Designing a minibinder against PxpB, variant by variant

The target was the 5-oxoprolinase subunit PxpB from Chitinophaga.

Target sequence: MQPLGYDIIQQGENALLLNWPQRIDPAVNAAVMAAFRRLQQLSPRWVRDLIPAYASLTIVYDALYIYAELDKDVAGWVSLQVPALLSGTENITATPARQIDIPVCYDPAYGLDITALAGQKEMSVEELIALHTGRSYTVYMLGFLPGFPYMGTVAEQLVAPRLSKPRPLVPAGSVGIAGAQTGIYPLASPGGWNIIGQTPLRMFDAAREPASFCQPGDEVTFVPISAREFDQLKKQS

Starting binder, the first parent: SSERALLRRFLRRVLRALRAFETASEDNYEFVMQQFNDGINFAIYRLSRDDDDDDDDDEYIEFDDPDEIGRVVVRLLRRI

In silico complex, binder last:
């Protein structure tokens, strides 16, 4: 029994979807992350991939292994096994989140949209920076752009729609706002987020273990740095 | 080679995740669509690393149909 109920939905022959209430609610995401981390820790041989989203968890499993090596009726067995593996998580207080400080240069040369966004919001650039840096953010998932940390929730005053015309190239490390989210482009990419700064950190590096700098469940605080500090940190990386 | 392997792994994860997308409620729908659009446009960008004169038409394609997303991802995987 888990404190927030989820539905179990069979997805084809090799995946199970756990579907929590589909709303933007930290308690919902905390339940998803707890289930994700529990299965990650247990690392069952028949699990091939775990794909968390804000309010769901997809479990990709090895149907052939279950059928041939464990001698089980695959769909029925998985649907019972997963809740059993997760049953202990309802009594666990939230695991302490890893705390991460991410340096960000908010100079307009790096924050390509910071002046325009501040103007649209009728605030100074300094007020915008104070609002962005003045709270911590939960990484609730990594995106399909490898290593992109989707984080929420920005102060209400910073909520802004995506750009009407996406930028053809957003530099790696660009920090942005879209809707109530903030995040960081790990690699150069087209994109429509409002870019307010840039971090010198490598958010994704295939040679690193783990390759992604952020992980789901991390708590992030942005720390403003000067352009000079940005250049120094970039050289170290 | 490592970049193409990265793109294949990424695109395969997208296909697997599309089922979670199909069950998203209206409140969560835009949230999830954004992730797919950002990632797919990244993949299109990397596969079309053609530095000819730019195409005036479109550099970012916004998809709002999960079936269309699935078809595009399959097409991109075939190019890799």
């Amino acid at each position: 029994m888990q404190p927030l109920g989820y539905d179990i939905i069979q997805q084809g022959e090799n995946a199970l979807l756990l579907n929590w209430p589909q709303r933007i609610d930290p308690a919902v995401n905390a339940a998803v992350m707890a289930a994700f981390r529990r299965l990650q820790q247990l690392s069952p041989r028949w699990v091939r991939d775990l794909i968390p989203a804000y309010a769901s968890l997809t479990i990709v499993y090895d149907a052939l292994y279950i059928y041939a090596e464990l001698d089980k009726d695959v769909a029925g067995w998985v649907s019972l096994q997963v809740p059993a593996l997760l049953s202990g998580t309802e009594n666990i207080t939230a695991t302490p989140a890893r705390q991460i400080d991410i340096p960000v240069c908010y100079d307009p040369a790096y924050g390509l949209d910071i002046t325009a966004l501040a103007g649209q919001k009728e605030m100074s650039v300094e007020e915008l920076i104070a609002l962005h840096t003045g709270r911590s953010y939960t990484v609730y998932m990594l995106g399909f752009l490898p290593g992109f940390p989707y984080m929420g929730t920005v102060a209400e005053q910073l909520v802004a729609p995506r750009l009407s015309k996406p930028r053809p190239l957003v530099p790696a490390g660009s920090v942005g706002i879209a809707g109530a989210q903030t995040g960081i482009y790990p690699l150069a990419s087209p994109g429509g987020w409002n870019i307010i700064g840039q971090t010198p950190l490598r958010m994704f590096d295939a040679a690193r273990e783990p390759a992604s700098f952020c992980q789901p469940g991390d708590e992030v605080t942005f720390v403003p740095i000067s352009a000079r500090e940005f250049d120094q940190l970039k050289k170290q990386s | 080679s490592s970049e193409r392997a990265l793109l294949r792994r990424f695109l395969r994860r997208v296909l697997r995740a599309l089922r979670a997308f199909e069950t998203a409620s209206e409140d969560n729908y835009e949230f999830v669509m954004q992730q797919f659009n950002d990632g797919i446009n990244f993949a299109i960008y990397r596969l079309s690393r053609d530095d000819d004169d730019d195409d005036d038409d479109d550099e970012y394609i916004e998809f709002d149909d999960p079936d269309e997303i699935g078809r595009v991802v399959v097409r991109l995987l075939r190019r890799i």

Every structure and every binding effect described here was calculated; none was measured in a laboratory.

Variant 1. For the binder carrying arginine 16 to lysine and tyrosine 60 to leucine, the association with the target was predicted to be disfavored relative to the parent, which stayed in place. On helix 1, Lys16 kept the contact Arg16 had made with the target's Val60. In the loop after helix 2, Tyr60 had hydrogen-bonded to the target's Arg162 and rested against Pro166, Pro190 and Gly191; Leu60 kept only the two prolines. Loss of the aromatic ring may have contributed, although the two substitutions were not separated.

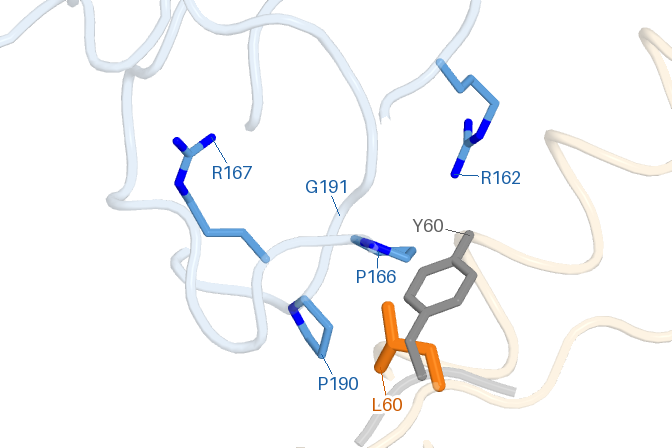
Close-up of tyrosine 60 to leucine, with the old side chain in gray, the new one in orange and target residues, including Arg162, Pro166 and Pro190, in blue. Dashes in these pictures mark polar contacts in a single prediction; the text follows the consensus of the predictions, so the two can differ.

Variant 2. As a result of arginine 13 to glutamate and arginine 46 to lysine, predicted affinity toward the target was lost, by a large margin, and the parent was retained. Arg13, on helix 1, had formed a salt bridge with the target's Asp49 and lain against Ile51. Arg46, on helix 2, had only grazed Leu187 and Ala188. Neither new side chain could be placed reliably in the model, so the contacts do not explain the size of the drop. Reversing the charge beside Asp49 is one possible cause, to be held loosely.

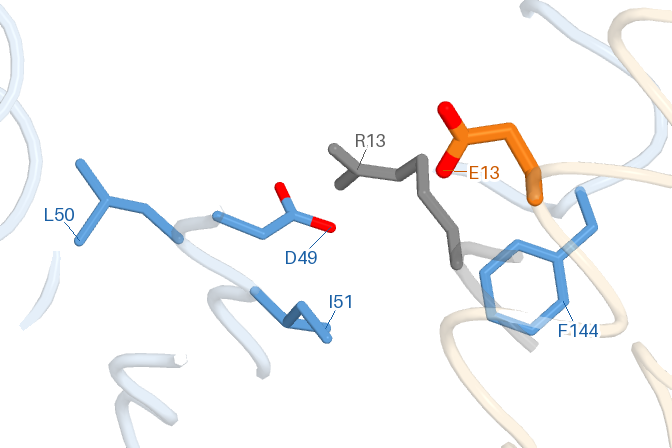
Close-up of arginine 13 to glutamate, with the target's Asp49, Leu50, Ile51 and Phe144.

Variant 3. It seemed that threonine 23 to serine and phenylalanine 36 to tryptophan, when placed in the parent, were unfavorable to predicted binding, so neither was kept. At the end of helix 1, Thr23 had touched the target's Leu17; Ser23 instead made a hydrogen bond to Gln11 through its own backbone. On helix 2, Phe36 had stacked against the target's Phe144, whereas Trp36 held no lasting contact. Binder Phe31 also lost Tyr140. The bulkier tryptophan may have fitted poorly where phenylalanine had sat, but the pair leaves this unproven.

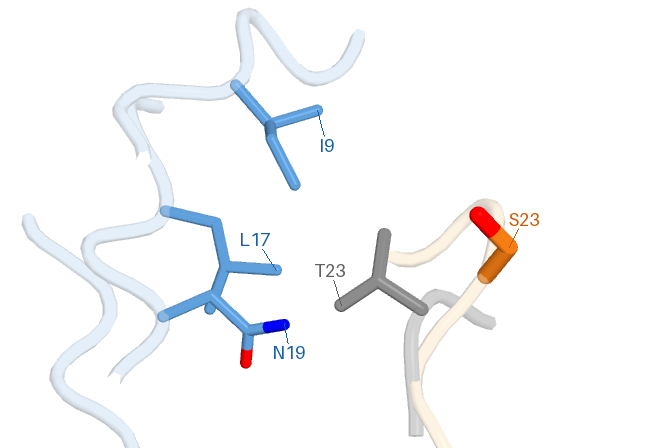
Close-up of threonine 23 to serine, with the target's Ile9, Leu17 and Asn19.

Variant 4. Arginine 16 to tyrosine with glutamate 62 to tyrosine: a better binder, by prediction, and the new parent. On helix 1, Arg16 had met only the target's Val60. Tyr16 lay against Ala15, Ile51, Thr58 and Val60 and hydrogen-bonded to Asn14. Residue 62, in the loop near Tyr60, had no lasting contact before or after. Binder Arg9 also gained a salt bridge with Asp49. An aromatic side chain with a hydroxyl probably suited this largely nonpolar patch with a polar neighbor.

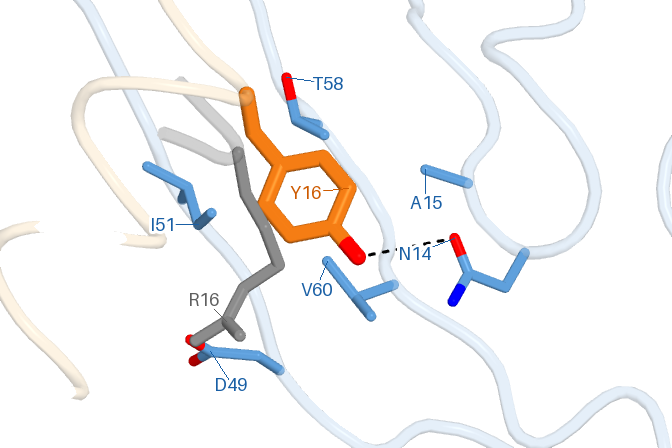
Close-up of arginine 16 to tyrosine, with target residues including Asn14, Ala15, Ile51, Thr58 and Val60.

Variant 5. For the variant with arginine 19 to histidine and tyrosine 60 to phenylalanine, the predicted strength of binding persisted, and the parent did not change. On helix 1, Arg19 had touched the target's Gln11; His19 reached Ile9 and Leu17 as well. Phe60 lost the hydrogen bond to Arg162 but kept Pro166, Pro190 and Gly191. Elsewhere, Tyr16 lost Asn14 and Thr58, Ala20 lost Leu17, Arg13 came to rest on Asp49, and Gln34 gained a backbone hydrogen bond to Tyr150. These gains and losses may have offset one another.

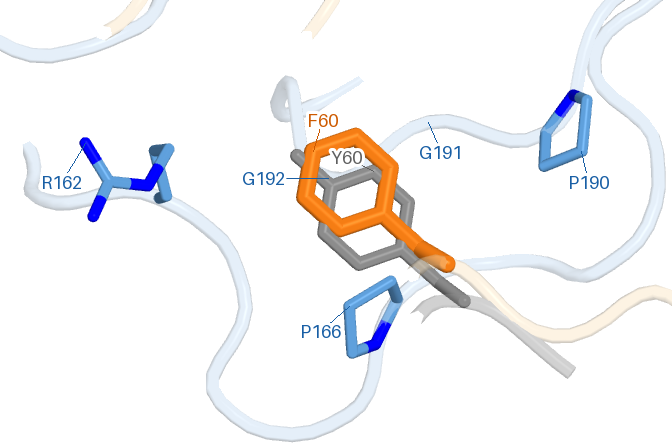
Close-up of tyrosine 60 to phenylalanine, with target residues including Arg162, Pro166, Pro190 and Gly191.

Variant 6. For the binder carrying arginine 13 to aspartate and glutamine 35 to methionine, the association with the target was predicted to be on par with the parent, which remained. Asp13 sat near the target's Asp49, like charge beside like, while still touching Ile51. On helix 2, Met35 kept all three of Gln35's partners: Met141, Phe144 and Tyr150. Tyr16 lost its hydrogen bond to Asn14, Asn28 lost its own to Gln22, and Phe31 exchanged Tyr140 for Tyr150. The contacts do not explain why the aspartate cost so little, and like-charge repulsion alone is therefore a doubtful account of variant 2.

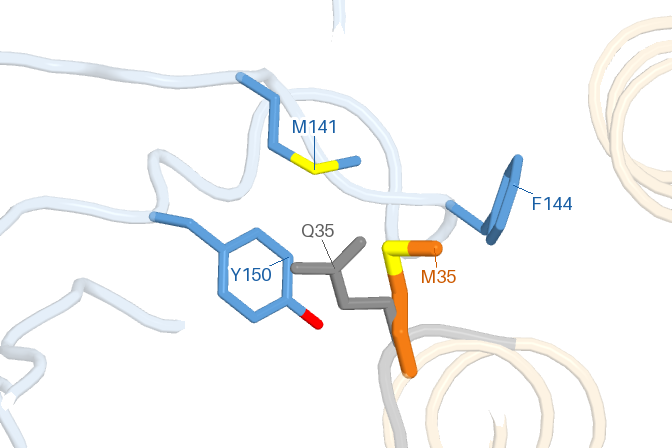
Close-up of glutamine 35 to methionine, with the target's Met141, Phe144 and Tyr150.

Variant 7. As a result of threonine 23 to histidine and glutamine 35 to arginine, predicted affinity toward the target was gained, and this design became the parent. Thr23 had hydrogen-bonded to the target's Asn19; His23 lay against Ile9 and Leu17. Arg35 kept Met141, Phe144 and Tyr150 and added hydrogen bonds to the backbone of Pro52 and Leu142. Gln34 gained Trp193, while Asp38 lost its salt bridge with Arg162 and Tyr45 lost Ser189. Arginine's length and charge may have let it pack and hydrogen-bond at once, though histidine could share the credit.

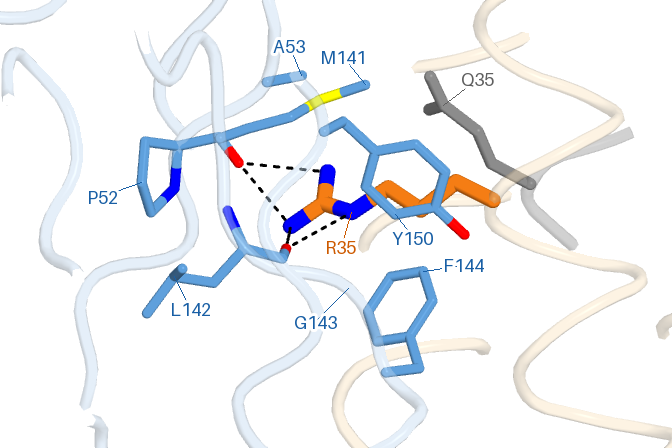
Close-up of glutamine 35 to arginine, with target residues including Pro52, Met141, Leu142, Phe144 and Tyr150.

Variant 8. It seemed that aspartate 27 to glutamate, valine 32 to asparagine and glutamine 34 to asparagine, when placed in the parent, were favorable to predicted binding, and all three were carried forward. At the start of helix 2, Asp27 had only brushed the target's Gln22 and Ile24; Glu27 lay against Arg23 and Ile24 and hydrogen-bonded to the backbone of Ile24. Asn32 came just within reach of Ala53. Asn34 kept the hydrogen bond to Arg162 but gave up Trp193. Arg35 added Ala53 and Gly143, and Asp38 regained its salt bridge with Arg162. Glutamate's extra length may have helped, but nothing isolated it.

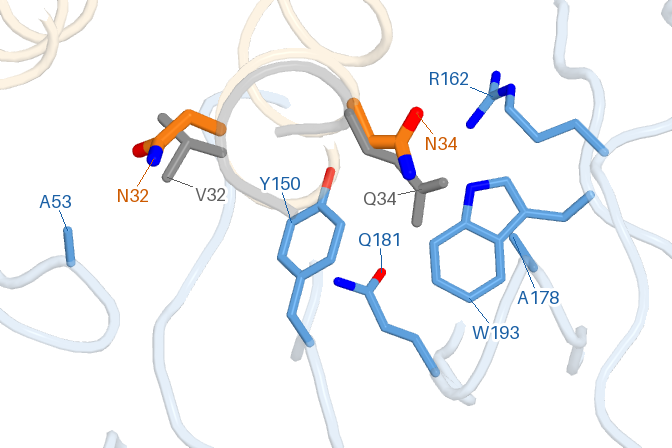
Close-up of valine 32 to asparagine and glutamine 34 to asparagine, with target residues including Ala53, Arg162 and Trp193.

Variant 9. Serine 25 to glycine with phenylalanine 42 to tyrosine: a worse binder, by prediction, so the parent stood. In the loop between the helices, Ser25 had hydrogen-bonded to the backbone of the target's Gln22 and rested against it; Gly25 merely grazed it. On helix 2, Tyr42 kept every partner of Phe42: Leu145, Pro146, Leu187 and Ser189. Glycine has no side chain with which to hydrogen-bond, which may account for the loss.

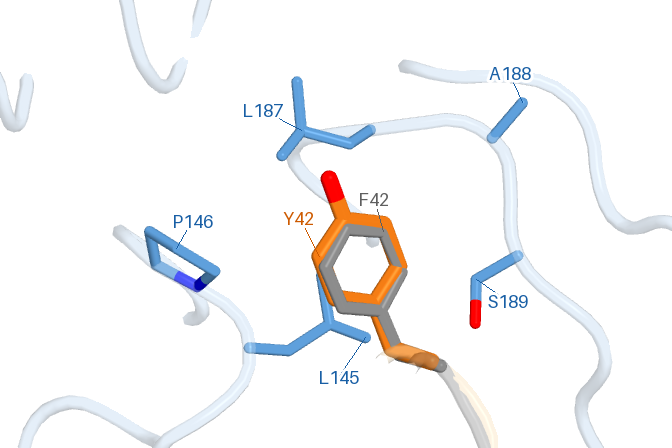
Close-up of phenylalanine 42 to tyrosine, with target residues including Leu145, Pro146, Leu187 and Ser189.

Variant 10. For the variant with arginine 35 to alanine and tyrosine 45 to leucine, the predicted strength of binding shrank greatly, and the parent was kept. Ala35 retained the target's Phe144 and Tyr150 but lost Ala53, Met141, Gly143 and both hydrogen bonds to the backbone of Pro52 and Leu142. Farther along helix 2, Tyr45 had lain against Leu169 and Pro190; Leu45 just reached Pro190. Leu6 lost Pro146, and Phe31 gained a backbone hydrogen bond to Gln181. Two shortened side chains probably left the surface less well covered, in shares that cannot be assigned.

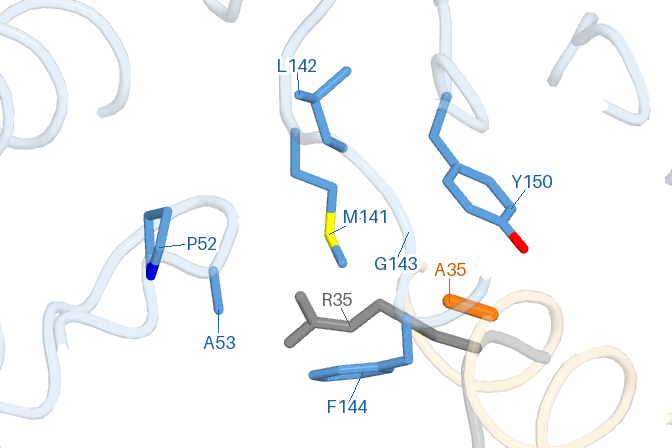
Close-up of arginine 35 to alanine, with target residues including Pro52, Met141, Leu142, Phe144 and Tyr150.

Variant 11. For the binder carrying aspartate 38 to leucine and tyrosine 45 to arginine, the association with the target was predicted to be strongly disfavored relative to the parent, which was unchanged. On helix 2, Asp38 had paired with the target's Arg162 in a salt bridge and hydrogen-bonded to Tyr150 and Trp193. Leu38 only skimmed Phe148, Tyr150 and Pro190, and Arg45 only skimmed Ala188. Leu6 lost Pro146, Phe31 lost Tyr54, and Arg35 lost its hydrogen bond to the backbone of Pro52. Uncharged leucine cannot pair with Arg162, a likely part of the cost.

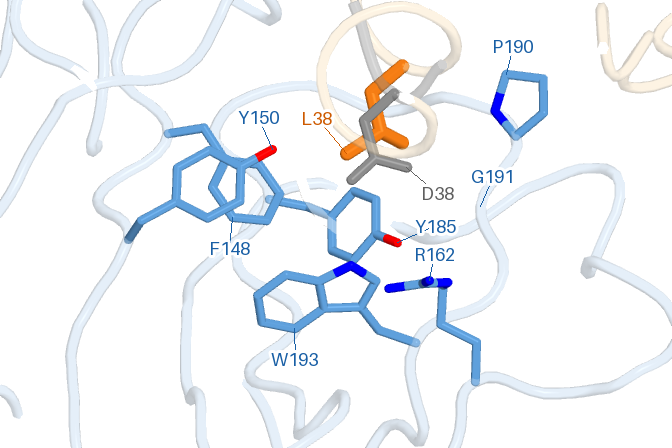
Close-up of aspartate 38 to leucine, with target residues including Tyr150, Arg162, Pro190 and Trp193.

Variant 12. As a result of alanine 17 to isoleucine and serine 25 to glycine, predicted affinity toward the target was lost, and the parent remained. On helix 1, Ile17 kept Ala17's contact with the target's Phe144 and added Ile51. Gly25 again gave up the hydrogen bond to the backbone of Gln22. Glu27 lost Ile24, and Arg35 lost Ala53 and Gly143. The added nonpolar contact evidently did not make up for the rest; the missing serine side chain is a plausible cause, not a proven one.

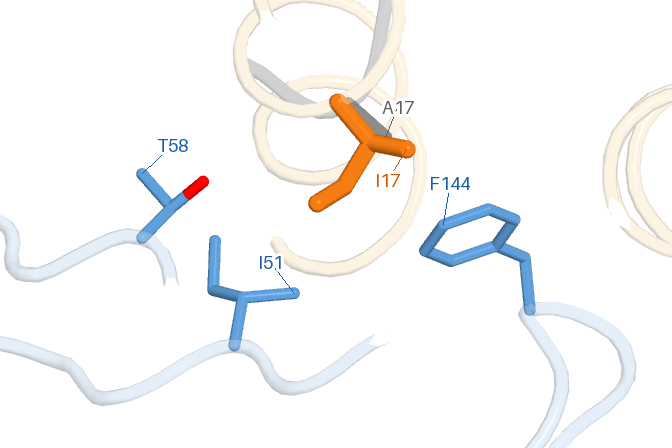
Close-up of alanine 17 to isoleucine, with the target's Ile51, Thr58 and Phe144.

Variant 13. It seemed that asparagine 28 to valine and aspartate 58 to serine, when placed in the parent, were unfavorable to predicted binding, and neither was adopted. Early in helix 2, Asn28 had hydrogen-bonded to the target's Gln22; Val28 touched Gln22, Arg23 and Ala55 without that bond. Asp58, in the loop before Tyr60, had grazed Pro168 and Pro190, and Ser58 met nothing lasting. Glu27 lost Arg23 and its hydrogen bond to the backbone of Ile24, and Arg35 lost Ala53. There were gains too: Arg13 to the backbone of Leu50, Phe31's backbone to Gln181, and Asn34 against Trp193. Valine's inability to hydrogen-bond through its side chain may have tipped the balance.

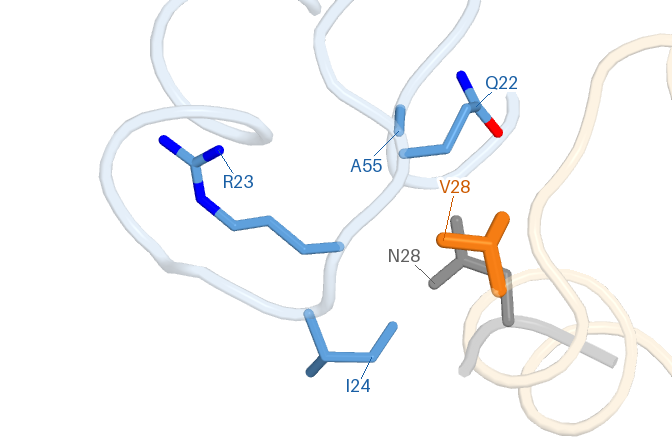
Close-up of asparagine 28 to valine, with the target's Gln22, Arg23, Ile24 and Ala55.

Variant 14. Alanine 24 to phenylalanine, arginine 35 to alanine and asparagine 37 to methionine: a worse binder, by prediction, and the parent held. In the loop between the helices, Phe24 reached the target's Ala53 and Ser56, where Ala24 had only brushed Gln22. Ala35 kept Tyr150 alone. Residue 37 had no lasting contact either way. On helix 1, Leu6 lost Pro146 and Phe204 and Phe10 lost Pro146, while Leu7 gained Phe144, Arg9 a salt bridge with Asp49, and Arg13 contact with Asp49. Losing arginine's long, charged side chain is the likeliest cause, given variant 10.

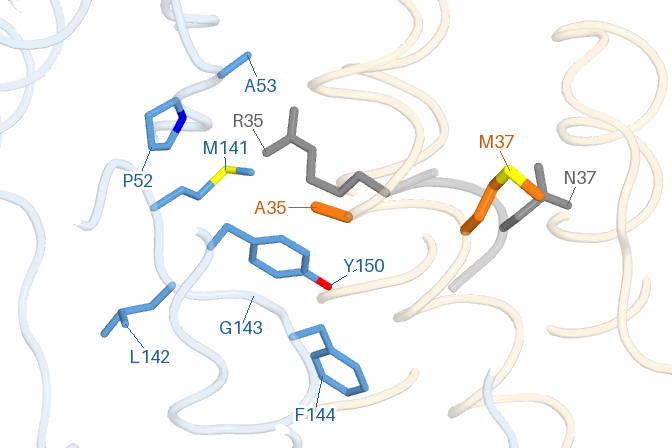
Close-up of arginine 35 to alanine and asparagine 37 to methionine, with target residues including Pro52, Leu142, Phe144 and Tyr150.

Variant 15. For the variant with arginine 19 to aspartate and phenylalanine 42 to tyrosine, the predicted strength of binding persisted, and the parent was left as it was. Arg19 had scarcely met the target's Gln11; Asp19 hydrogen-bonded to it through its backbone. Tyr42 again kept Leu145, Pro146, Leu187 and Ser189. The retained aromatic ring may explain why position 42 tolerated the change, which shifts suspicion for variant 9 toward glycine 25.

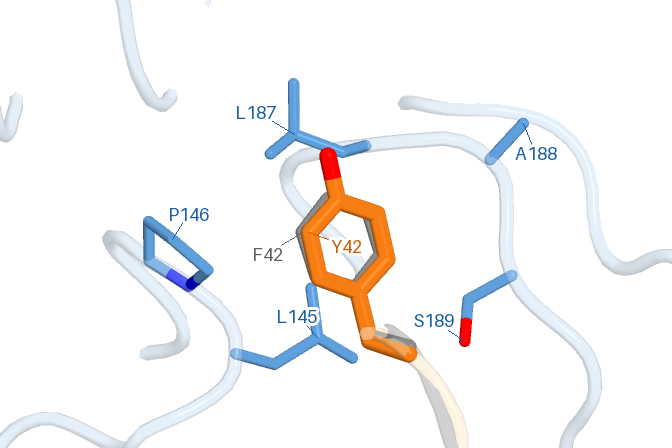
Close-up of phenylalanine 42 to tyrosine, with target residues including Leu145, Pro146, Leu187 and Ser189.

Variant 16. For the binder carrying alanine 24 to leucine and tyrosine 45 to alanine, the association with the target was predicted to be disfavored relative to the parent, which was retained. Leu24 grazed the target's Gln22 just as Ala24 had. Ala45 kept Pro190 but lost Leu169. Tyr16 lost Thr58, His23 its backbone hydrogen bond to Asn19, and Arg35 its contact with Ala53, while Arg13 gained a hydrogen bond to the backbone of Leu50. Alanine's small size at position 45 may have been the main cost.

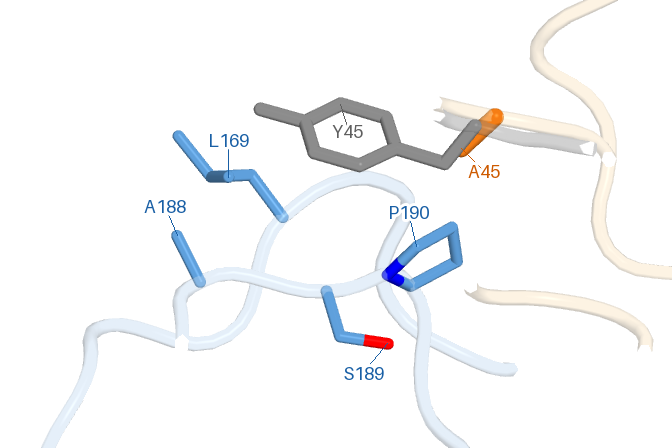
Close-up of tyrosine 45 to alanine, with the target's Leu169, Ala188, Ser189 and Pro190.

Variant 17. As a result of arginine 49 to leucine and aspartate 58 to serine, predicted affinity toward the target was neither gained nor lost, and the parent stayed. Residue 49, late in helix 2, had no lasting contact before or after. Ser58 grazed Pro168 and Pro190 as Asp58 had, and Arg19 gained a backbone hydrogen bond to Gln11. With so little contact at either position, a neutral result is unsurprising.

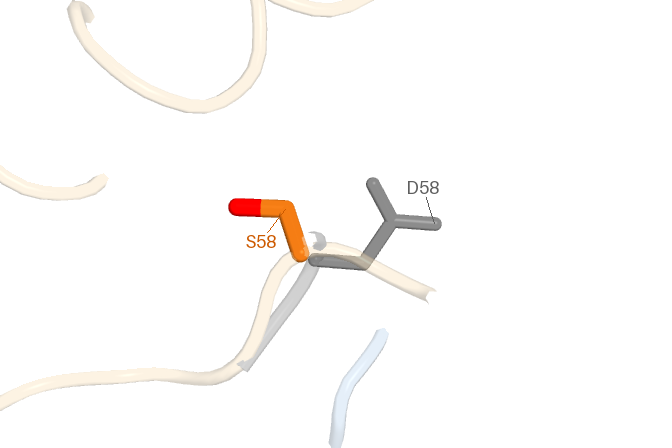
Close-up of aspartate 58 to serine, where no target residue is close enough to be drawn.

The best design overall was the parent established by variant 8, predicted to bind far better than the starting binder. It carried tyrosines 16 and 62, histidine 23, glutamate 27, asparagines 32 and 34, and arginine 35.

Final binder: SSERALLRRFLRRVLYALRAFEHASEENYEFNMNRFNDGINFAIYRLSRDDDDDDDDDEYIYFDDPDEIGRVVVRLLRRI

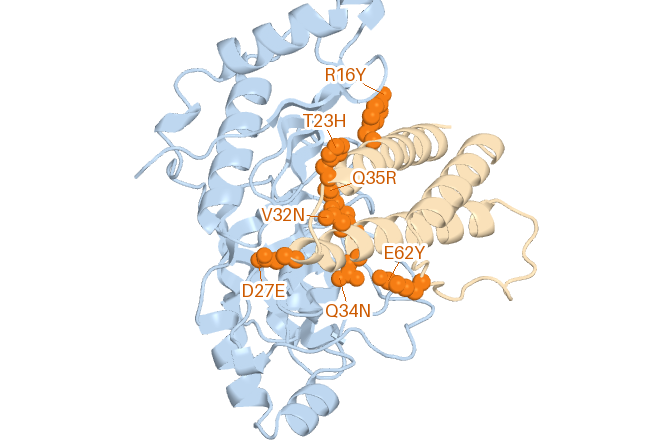
The whole final complex, with the target in pale blue, the binder in pale orange and the side chains that differ from the start as orange spheres.

What the predictions favor for this target is a two-helix surface that combines aromatic packing with a few well-placed polar groups. On helix 1, position 16 favored tyrosine, set among Ala15, Ile51, Thr58 and Val60. Histidine 23 arrived in a winning pair, so its share is uncertain. On helix 2, position 35 favored a long, charged arginine; alanine there appeared in two losing variants. Position 38 appeared to need an acid facing Arg162, and position 45 a tyrosine against Leu169 and Pro190, since leucine, arginine and alanine each featured in a loss. Position 42 accepted either phenylalanine or tyrosine.

Near the turn, serine 25 and asparagine 28 seemed worth keeping for their hydrogen bonds, and glutamate 27 came with a gain. Position 60 appeared to want an aromatic ring more than a hydroxyl. Position 13 remained unsettled: glutamate accompanied a large loss, aspartate none. Positions 19, 49 and 58 looked tolerant.

The predictions advise against trimming side chains at 35 and 45, removing the charge at 38, or assuming that extra nonpolar contact will repay a lost hydrogen bond. Most substitutions were tried in company, so these are leanings to test singly.